Designing a nanobody against a response regulator transcription factor

A surface of helices and loops, where charged side chains mingle with hydrophobic ones, poses a chemical problem: a binder must cover nonpolar patches without burying polar groups that have no partner. The target here is a response regulator transcription factor from Adlercreutzia, possibly just one domain of it, and the binder is a 117-residue nanobody.

Target sequence: MAAVAVIAIVTLLVLNKREIDERWGLAFLGKRATEEDERSRLAHRCAEVATRGRLTPREGEVLELLAEGKSLSGVASELIIAEGTAKAHTRHIYEKLGINTRQELLDLLMAES

Starting nanobody: QVQLQESGGGLVQAGGSLRLSCKASGIIVSKYRMTWYRQAPGKERELVALINSNGNIQTVDSVKGRFTISRDNVQNTVYLEMNNLKPEDTAVYYCNALDLYRLTEYWGQGTQVTVSS

The predicted pose of the binder on its target:
Amino acid sequence: MAAVAVIAIVTLLVLNKREIDERWGLAFLGKRATEEDERSRLAHRCAEVATRGRLTPREGEVLELLAEGKSLSGVASELIIAEGTAKAHTRHIYEKLGINTRQELLDLLMAES
Amino acid sequence: QVQLQESGGGLVQAGGSLRLSCKASGIIVSKYRMTWYRQAPGKERELVALINSNGNIQTVDSVKGRFTISRDNVQNTVYLEMNNLKPEDTAVYYCNALDLYRLTEYWGQGTQVTVSS
Repeated sequence: MAAVAVIAIVTLLVLNKREIDERWGLAFLGKRATEEDERSRLAHRCAEVATRGRLTPREGEVLELLAEGKSLSGVASELIIAEGTAKAHTRHIYEKLGINTRQELLDLLMAES
Repeated sequence: QVQLQESGGGLVQAGGSLRLSCKASGIIVSKYRMTWYRQAPGKERELVALINSNGNIQTVDSVKGRFTISRDNVQNTVYLEMNNLKPEDTAVYYCNALDLYRLTEYWGQGTQVTVSS
């Protein structure tokens, strides 16, 4: 009983492999496309904010990593800089943007134009 | 609708002072980044000074120590106090309001500042 059921399940999976792959592939591609659309919008938004905020190129890089949800230590690791340097960049970004908190930064980045 | 009205421009001799005003209606200046720009003939428009909604001020090096931006939230007015004026400060000065959240932007019509030697 159990062995027959396992064989039937495996056989069904093999026989439906192309259809399963297509369905999961379409779902994955749809999810990936949606995620890439959101990343593209966020990247464009970061570029707009960096330009209007007069961020340096380095501050723009820090802004993008913060927008992706990285912590200060994550930013420092990604850019191969000291945590104190990443913190200073983040503080300068906040000053230039006229905000005081991470929530205000996220609100600014998620706002629609 | 939204209006930014600059005033206070004019002709002044080098070393003199002027105070520009930007009175806003239809927006609350304390919720916007308020910026003074200037444009000399044949040159690109350049930033002079700004004040963010949180009160943070940025001033370009060429006018630092001579120009001061300020905001009066009761009068809904932004000022540019210009001291020790030089002929190279001659330009049309524009008031700008920017909402960084929505990226909506408003411009005044400009006021002429002419500094003679």

All structures and outcomes below are a structural model's predictions, plausible but untested by experiment. Numbering runs sequentially along each chain. Mutations are always in the nanobody, and each variant is compared with the parent, the best design so far. The starting design has no reliably predicted binding pose.

1. What follows from S to I at position 53 in CDR2, with E to W at position 105 in CDR3? Prediction: The variant is a poorer predicted binder. Both mutations add hydrophobic bulk, but neither design settles on the target, so no contacts explain the result.

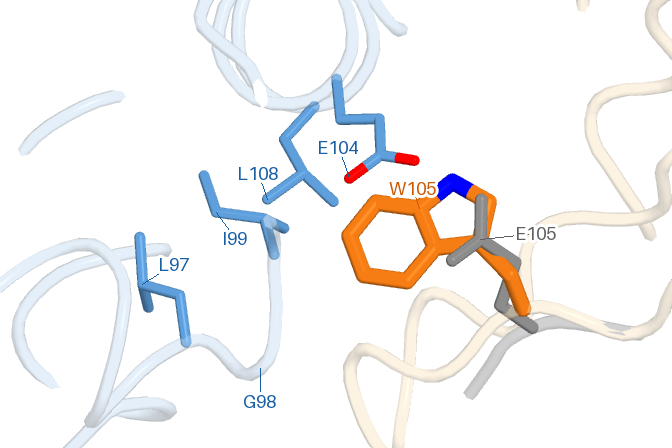
E to W at position 105 near target L97, I99 and L108, with the old binder laid onto the new pose, the old side chain gray, the new one orange and target residues blue. These views use one predicted model apiece and draw its polar contacts as dashes; the text goes by what most predictions agree on, which may be fewer bonds.

2. How does L to Y at position 103 in CDR3 fare? Prediction: This is a poorer predicted binder. With or without the aromatic ring the pose is uncertain, leaving the cause unknown. The starting design remains the parent.

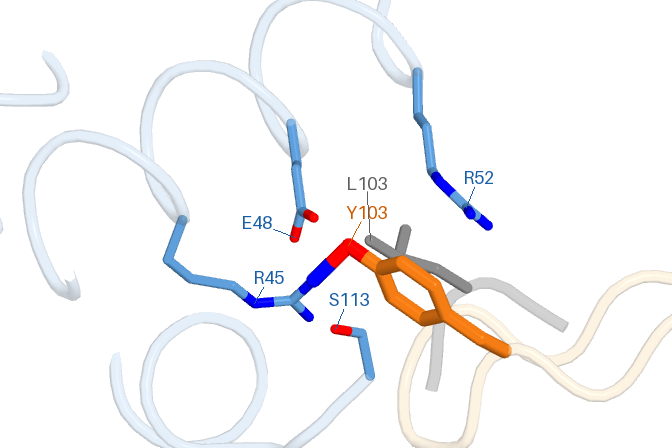
L to Y at position 103, with target R45, E48, R52 and S113.

3. What about Y to N at position 32 in CDR1, with S to T at position 53? Prediction: The pair gives a better predicted binder and becomes the parent. A pose emerges in which T53 hydrogen-bonds to the backbone of target G98, while N32 makes no lasting contact. Threonine keeps serine's hydroxyl and its methyl may help orient it, but neither mutation is tested alone.

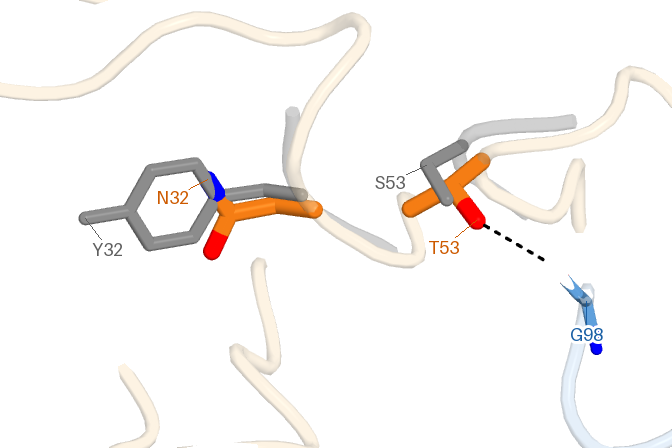
Y to N at position 32 and S to T at position 53, with target G98.

4. What comes of L to Y at position 50 in CDR2, with Y to I at position 101 in CDR3? Prediction: The variant is a far poorer predicted binder, with no dependable pose. In the parent, L50 only grazes target R54, whereas Y101 lies against target D107, L108 and A111 and makes a backbone hydrogen bond to target R45. Isoleucine may be too short to cover that patch, or the new tyrosine may crowd the interface.

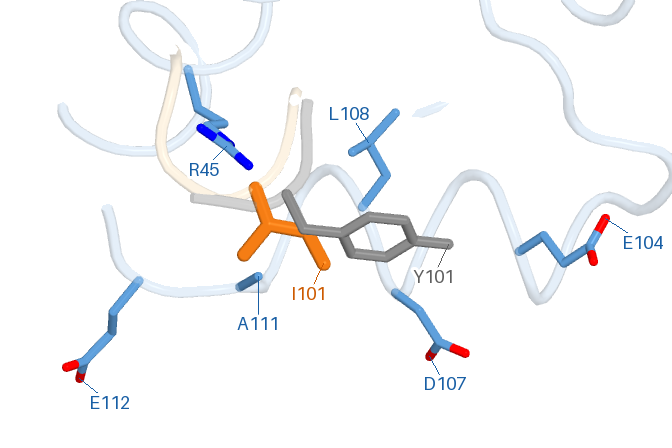
Y to I at position 101, with target R45, D107, L108 and A111.

5. How does R to F at position 33 in CDR1 compare? Prediction: It is a far better predicted binder and the new parent. The arginine's hydrogen bond to the backbone of target R52 gives way to a ring resting on target L97. Binder N54 gains hydrogen bonds to target N100 and the G98 backbone, and binder L100 reaches target L108. Binder N52 and L103 lose their packing on target G98 and R45, respectively. A nonpolar ring probably suits this leucine, flanked by basic residues, better than another positive charge.

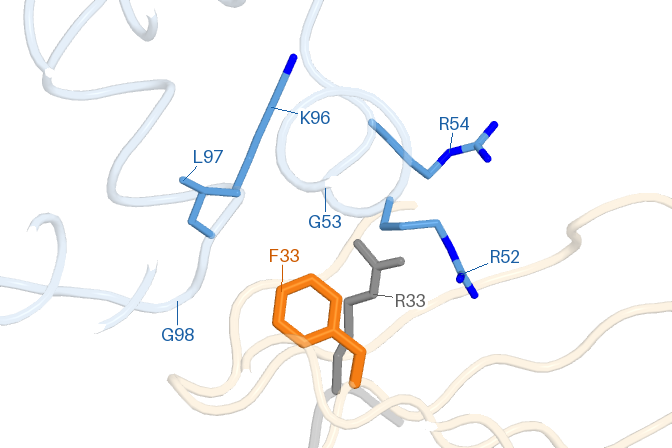
R to F at position 33, with target R52, K96 and L97.

6. What is the effect of N to L at position 56 in CDR2, with Y to F at position 101? Prediction: The result is a poorer predicted binder. Position 56 trades a hydrogen bond to the target E95 backbone for packing on target K96, and F101 keeps the tyrosine's contacts except target A111. Binder L103 regains target R45, but binder N54 loses its bond to target N100. The added nonpolar contact apparently does not repay these losses.

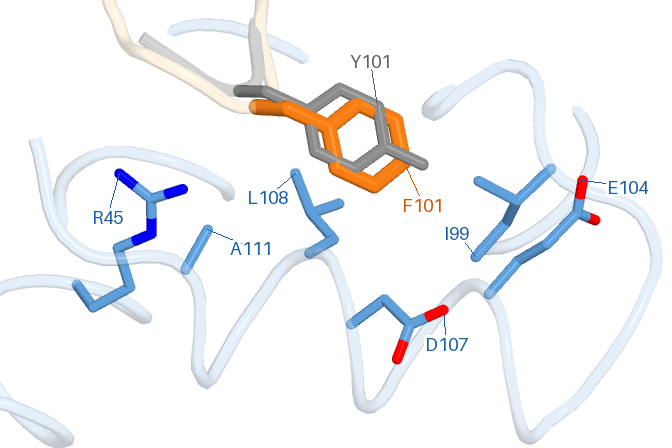
Y to F at position 101, with target R45, D107, L108 and A111.

7. What happens with Y to N at position 101 and L to Y at position 103? Prediction: This is a far poorer predicted binder, and its placement becomes uncertain. The parent's Y101 covers target D107, L108 and A111, and its L103 meets target E48 and S113. A short amide probably cannot replace the ring, though the bulkier residue at 103 may also contribute.

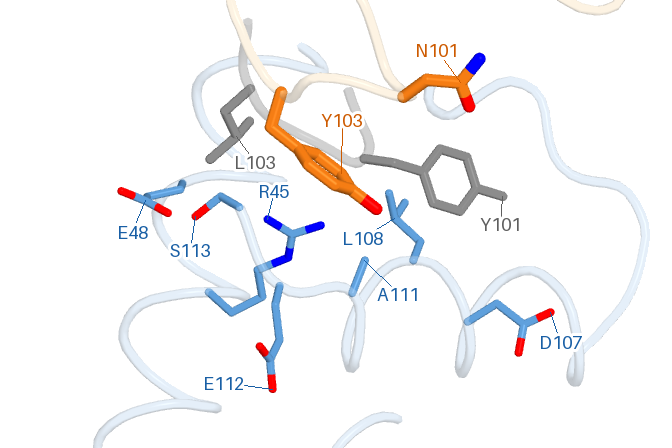
Y to N at position 101 and L to Y at position 103, laid onto the parent's pose, with target R45, E48, L108 and S113.

8. How does Q to Y at position 58 in CDR2 turn out? Prediction: The single mutation makes a far poorer predicted binder, without a reliable pose. Q58 merely brushes target G53, R54 and K96, so lost contacts explain little. A rigid ring may not fit where a flexible amide does.

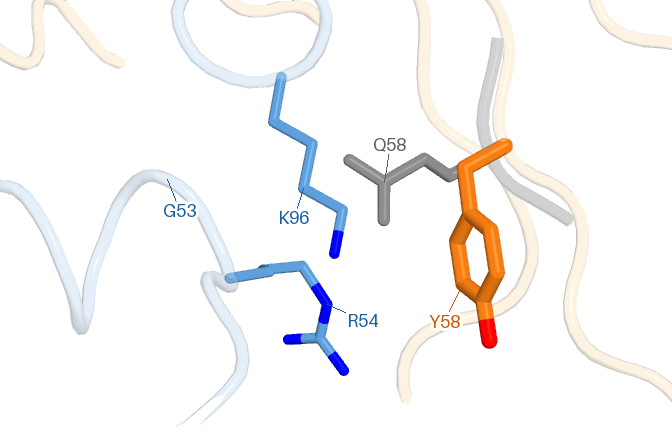
Q to Y at position 58, laid onto the parent's pose, with target G53, R54 and K96.

9. What about F to Y at position 33, with L to F at position 100 in CDR3? Prediction: The variant is a far poorer predicted binder and has no settled pose. Both parent residues lie on target L97, and binder L100 also touches target R52 and L108. An added hydroxyl or a larger ring could disturb this shared hydrophobic contact.

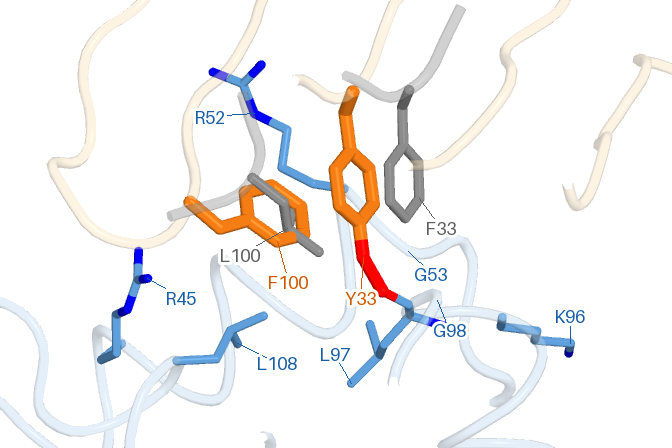
F to Y at position 33 and L to F at position 100, with target R52, L97 and L108.

10. What follows from N to L at position 54 in CDR2, with T to V at position 104 in CDR3? Prediction: This is a better predicted binder, and both mutations carry forward. Binder L54 gives up the asparagine's two hydrogen bonds and lies along target G98, I99 and N100, while binder L103 recovers target R45. Position 104 has no steady target contact before or after. Broader packing may help, but so might an indirect effect of valine on CDR3.

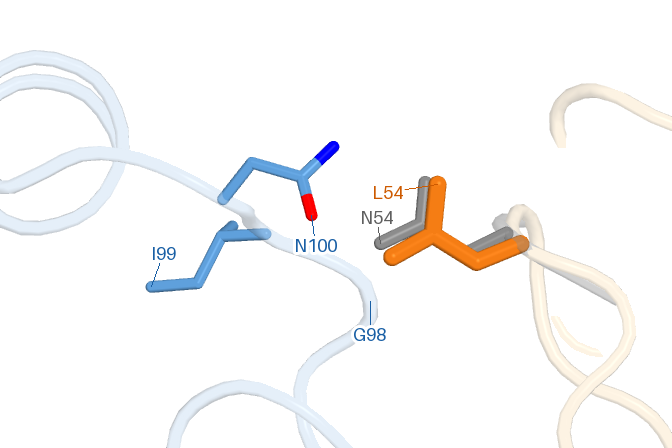
N to L at position 54, with target G98, I99 and N100.

11. How do N to Q at position 56 and E to G at position 105 fare? Prediction: They give a far poorer predicted binder with no clear pose. N56 bonds to the target E95 backbone in the parent, while E105 only skims target R52. The longer amide may overshoot its partner, or glycine may loosen CDR3.

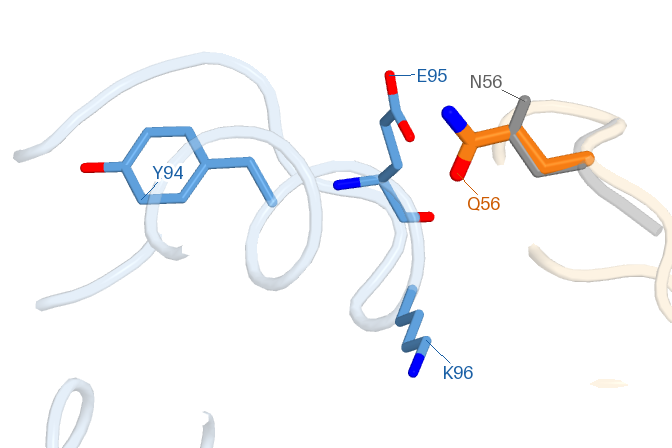
N to Q at position 56, laid onto the parent's pose, with target Y94, E95 and K96.

12. What comes of N to K at position 56, with L to T at position 100? Prediction: The variant is a far poorer predicted binder, with no trustworthy pose. Lysine replaces the amide bonded to the target E95 backbone and brings a positive charge near target K96. Threonine is shorter and more polar than the leucine spanning target R52, L97 and L108. Either could be responsible.

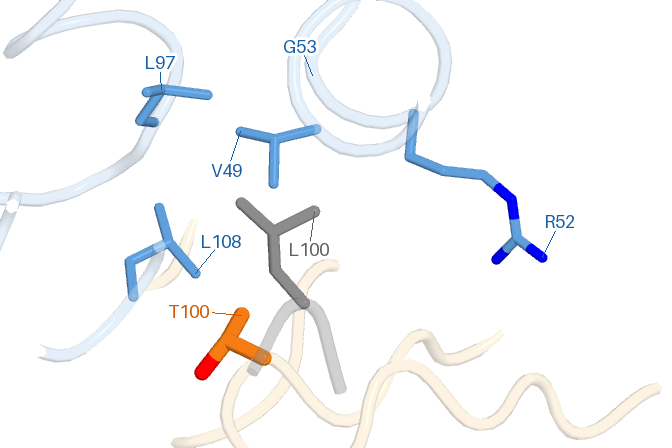
L to T at position 100, laid onto the parent's pose, with target R52, L97 and L108.

13. What does Y to F at position 101 do alone? Prediction: It yields a poorer predicted binder. The backbone bond to target R45 and the packing on target D107 and L108 survive, but contact with target A111 goes. Tyrosine's hydroxyl seems to supply useful reach, although it shows no hydrogen bond of its own.

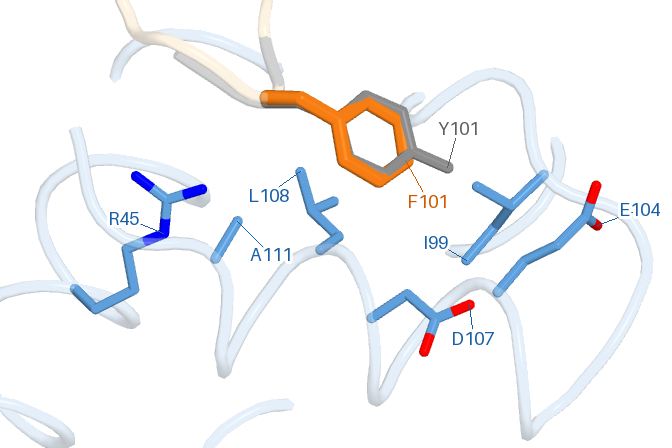
Y to F at position 101, with target R45, D107, L108 and A111.

14. What about L to N at position 54, with Y to R at position 101? Prediction: This is a poorer predicted binder. Binder N54 restores its hydrogen bonds to target G98 and N100 but leaves target I99. R101 keeps the backbone bond to target R45 and reaches target A111, yet no longer covers target D107 and L108. Length without a ring appears insufficient, though the mutations are not separated.

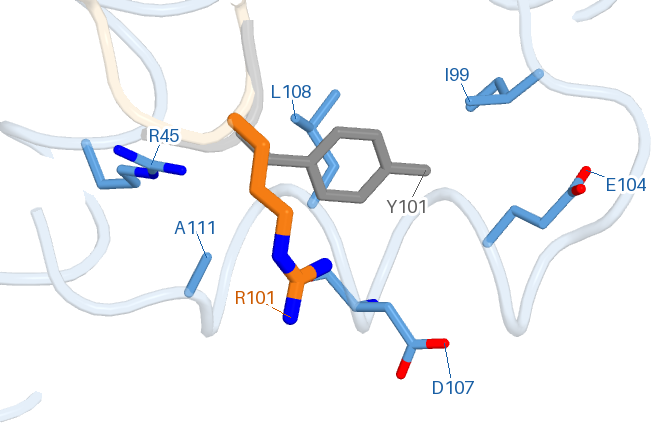
Y to R at position 101, with target R45, D107, L108 and A111.

15. What is the effect of L to A at position 98 and L to I at position 103, both in CDR3? Prediction: The pair makes a far poorer predicted binder. A98 scarcely reaches target R52, on which the leucine rests, and position 103 shifts from target R45 and E48 to S113. Binder Q58 gains a bond to the target G53 backbone and packing on target K96, and binder L100 gains a backbone bond to target R45. These apparently cannot replace leucines lying along the helix's long side chains.

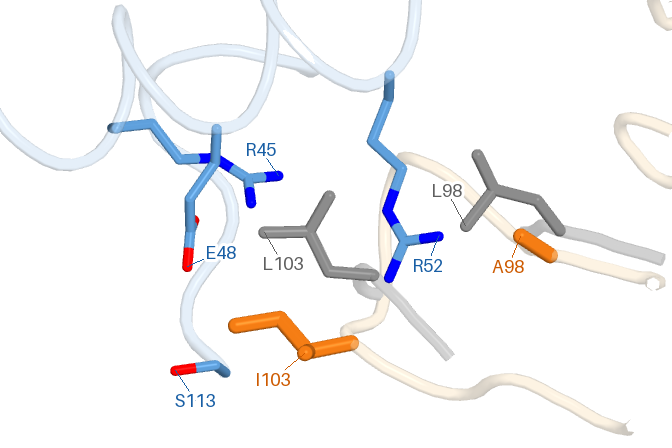
L to A at position 98 and L to I at position 103, with target R45, E48, R52 and S113.

16. How does L to N at position 54, with G to A at position 55 in CDR2, compare? Prediction: The variant is a comparable predicted binder, and the parent stays. Binder N54 again exchanges packing on target I99 for bonds to target G98 and N100, and binder L103 loses target R45. Position 55 has no steady contact either way. Unless alanine hides a cost, hydrogen bonding and packing serve about equally at 54, so leucine cannot be given sole credit for variant 10.

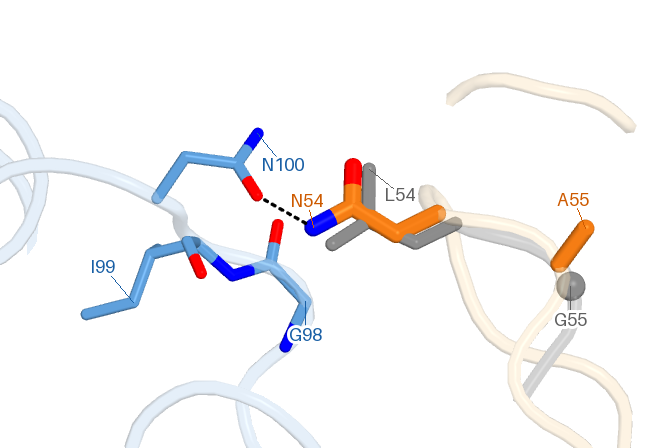
L to N at position 54 and G to A at position 55, with target G98, I99 and N100.

The best design is variant 10, a far better predicted binder than the start, with an interface modelled at moderate confidence. It carries Y to N at position 32, R to F at 33, S to T at 53, N to L at 54 and T to V at 104.

Final nanobody: QVQLQESGGGLVQAGGSLRLSCKASGIIVSKNFMTWYRQAPGKERELVALINTLGNIQTVDSVKGRFTISRDNVQNTVYLEMNNLKPEDTAVYYCNALDLYRLVEYWGQGTQVTVSS

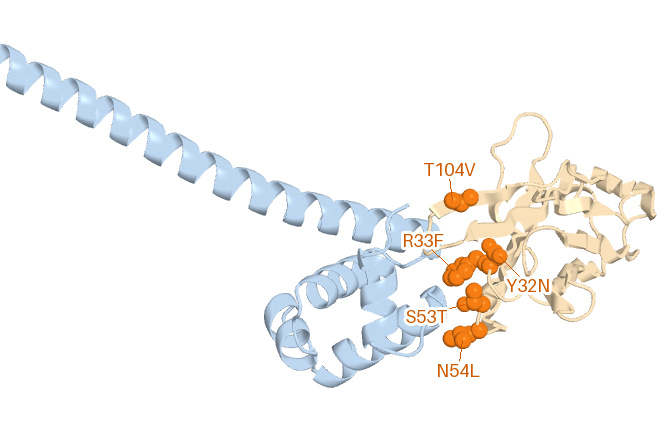
The final complex, with the target pale blue, the binder pale orange and side chains that differ from the start as orange spheres.

For this target, the predictions favor a hydrophobic center bordered by hydrogen bonds to the target's backbone. Binder F33, the clearest single gain, covers target K96 and L97, and binder L100 bridges target R52, L97 and L108. At binder position 101, tyrosine is preferred for spanning target D107, L108 and A111. Binder leucines at 98, 103 and framework position 47 rest on target R52, R45 with E48, and R54, respectively.

In CDR2, small polar residues suit the target's backbone: binder N52 bonds to E95 and K96, T53 to G98, and N56 to E95. Binder position 54 appears to accept leucine or asparagine.

The predictions argue against arginine at binder position 33, tyrosine at 58 and removing the hydroxyl at 101. Less firmly, because these mutations come in pairs, they discourage replacing binder N56 or the leucines of CDR3.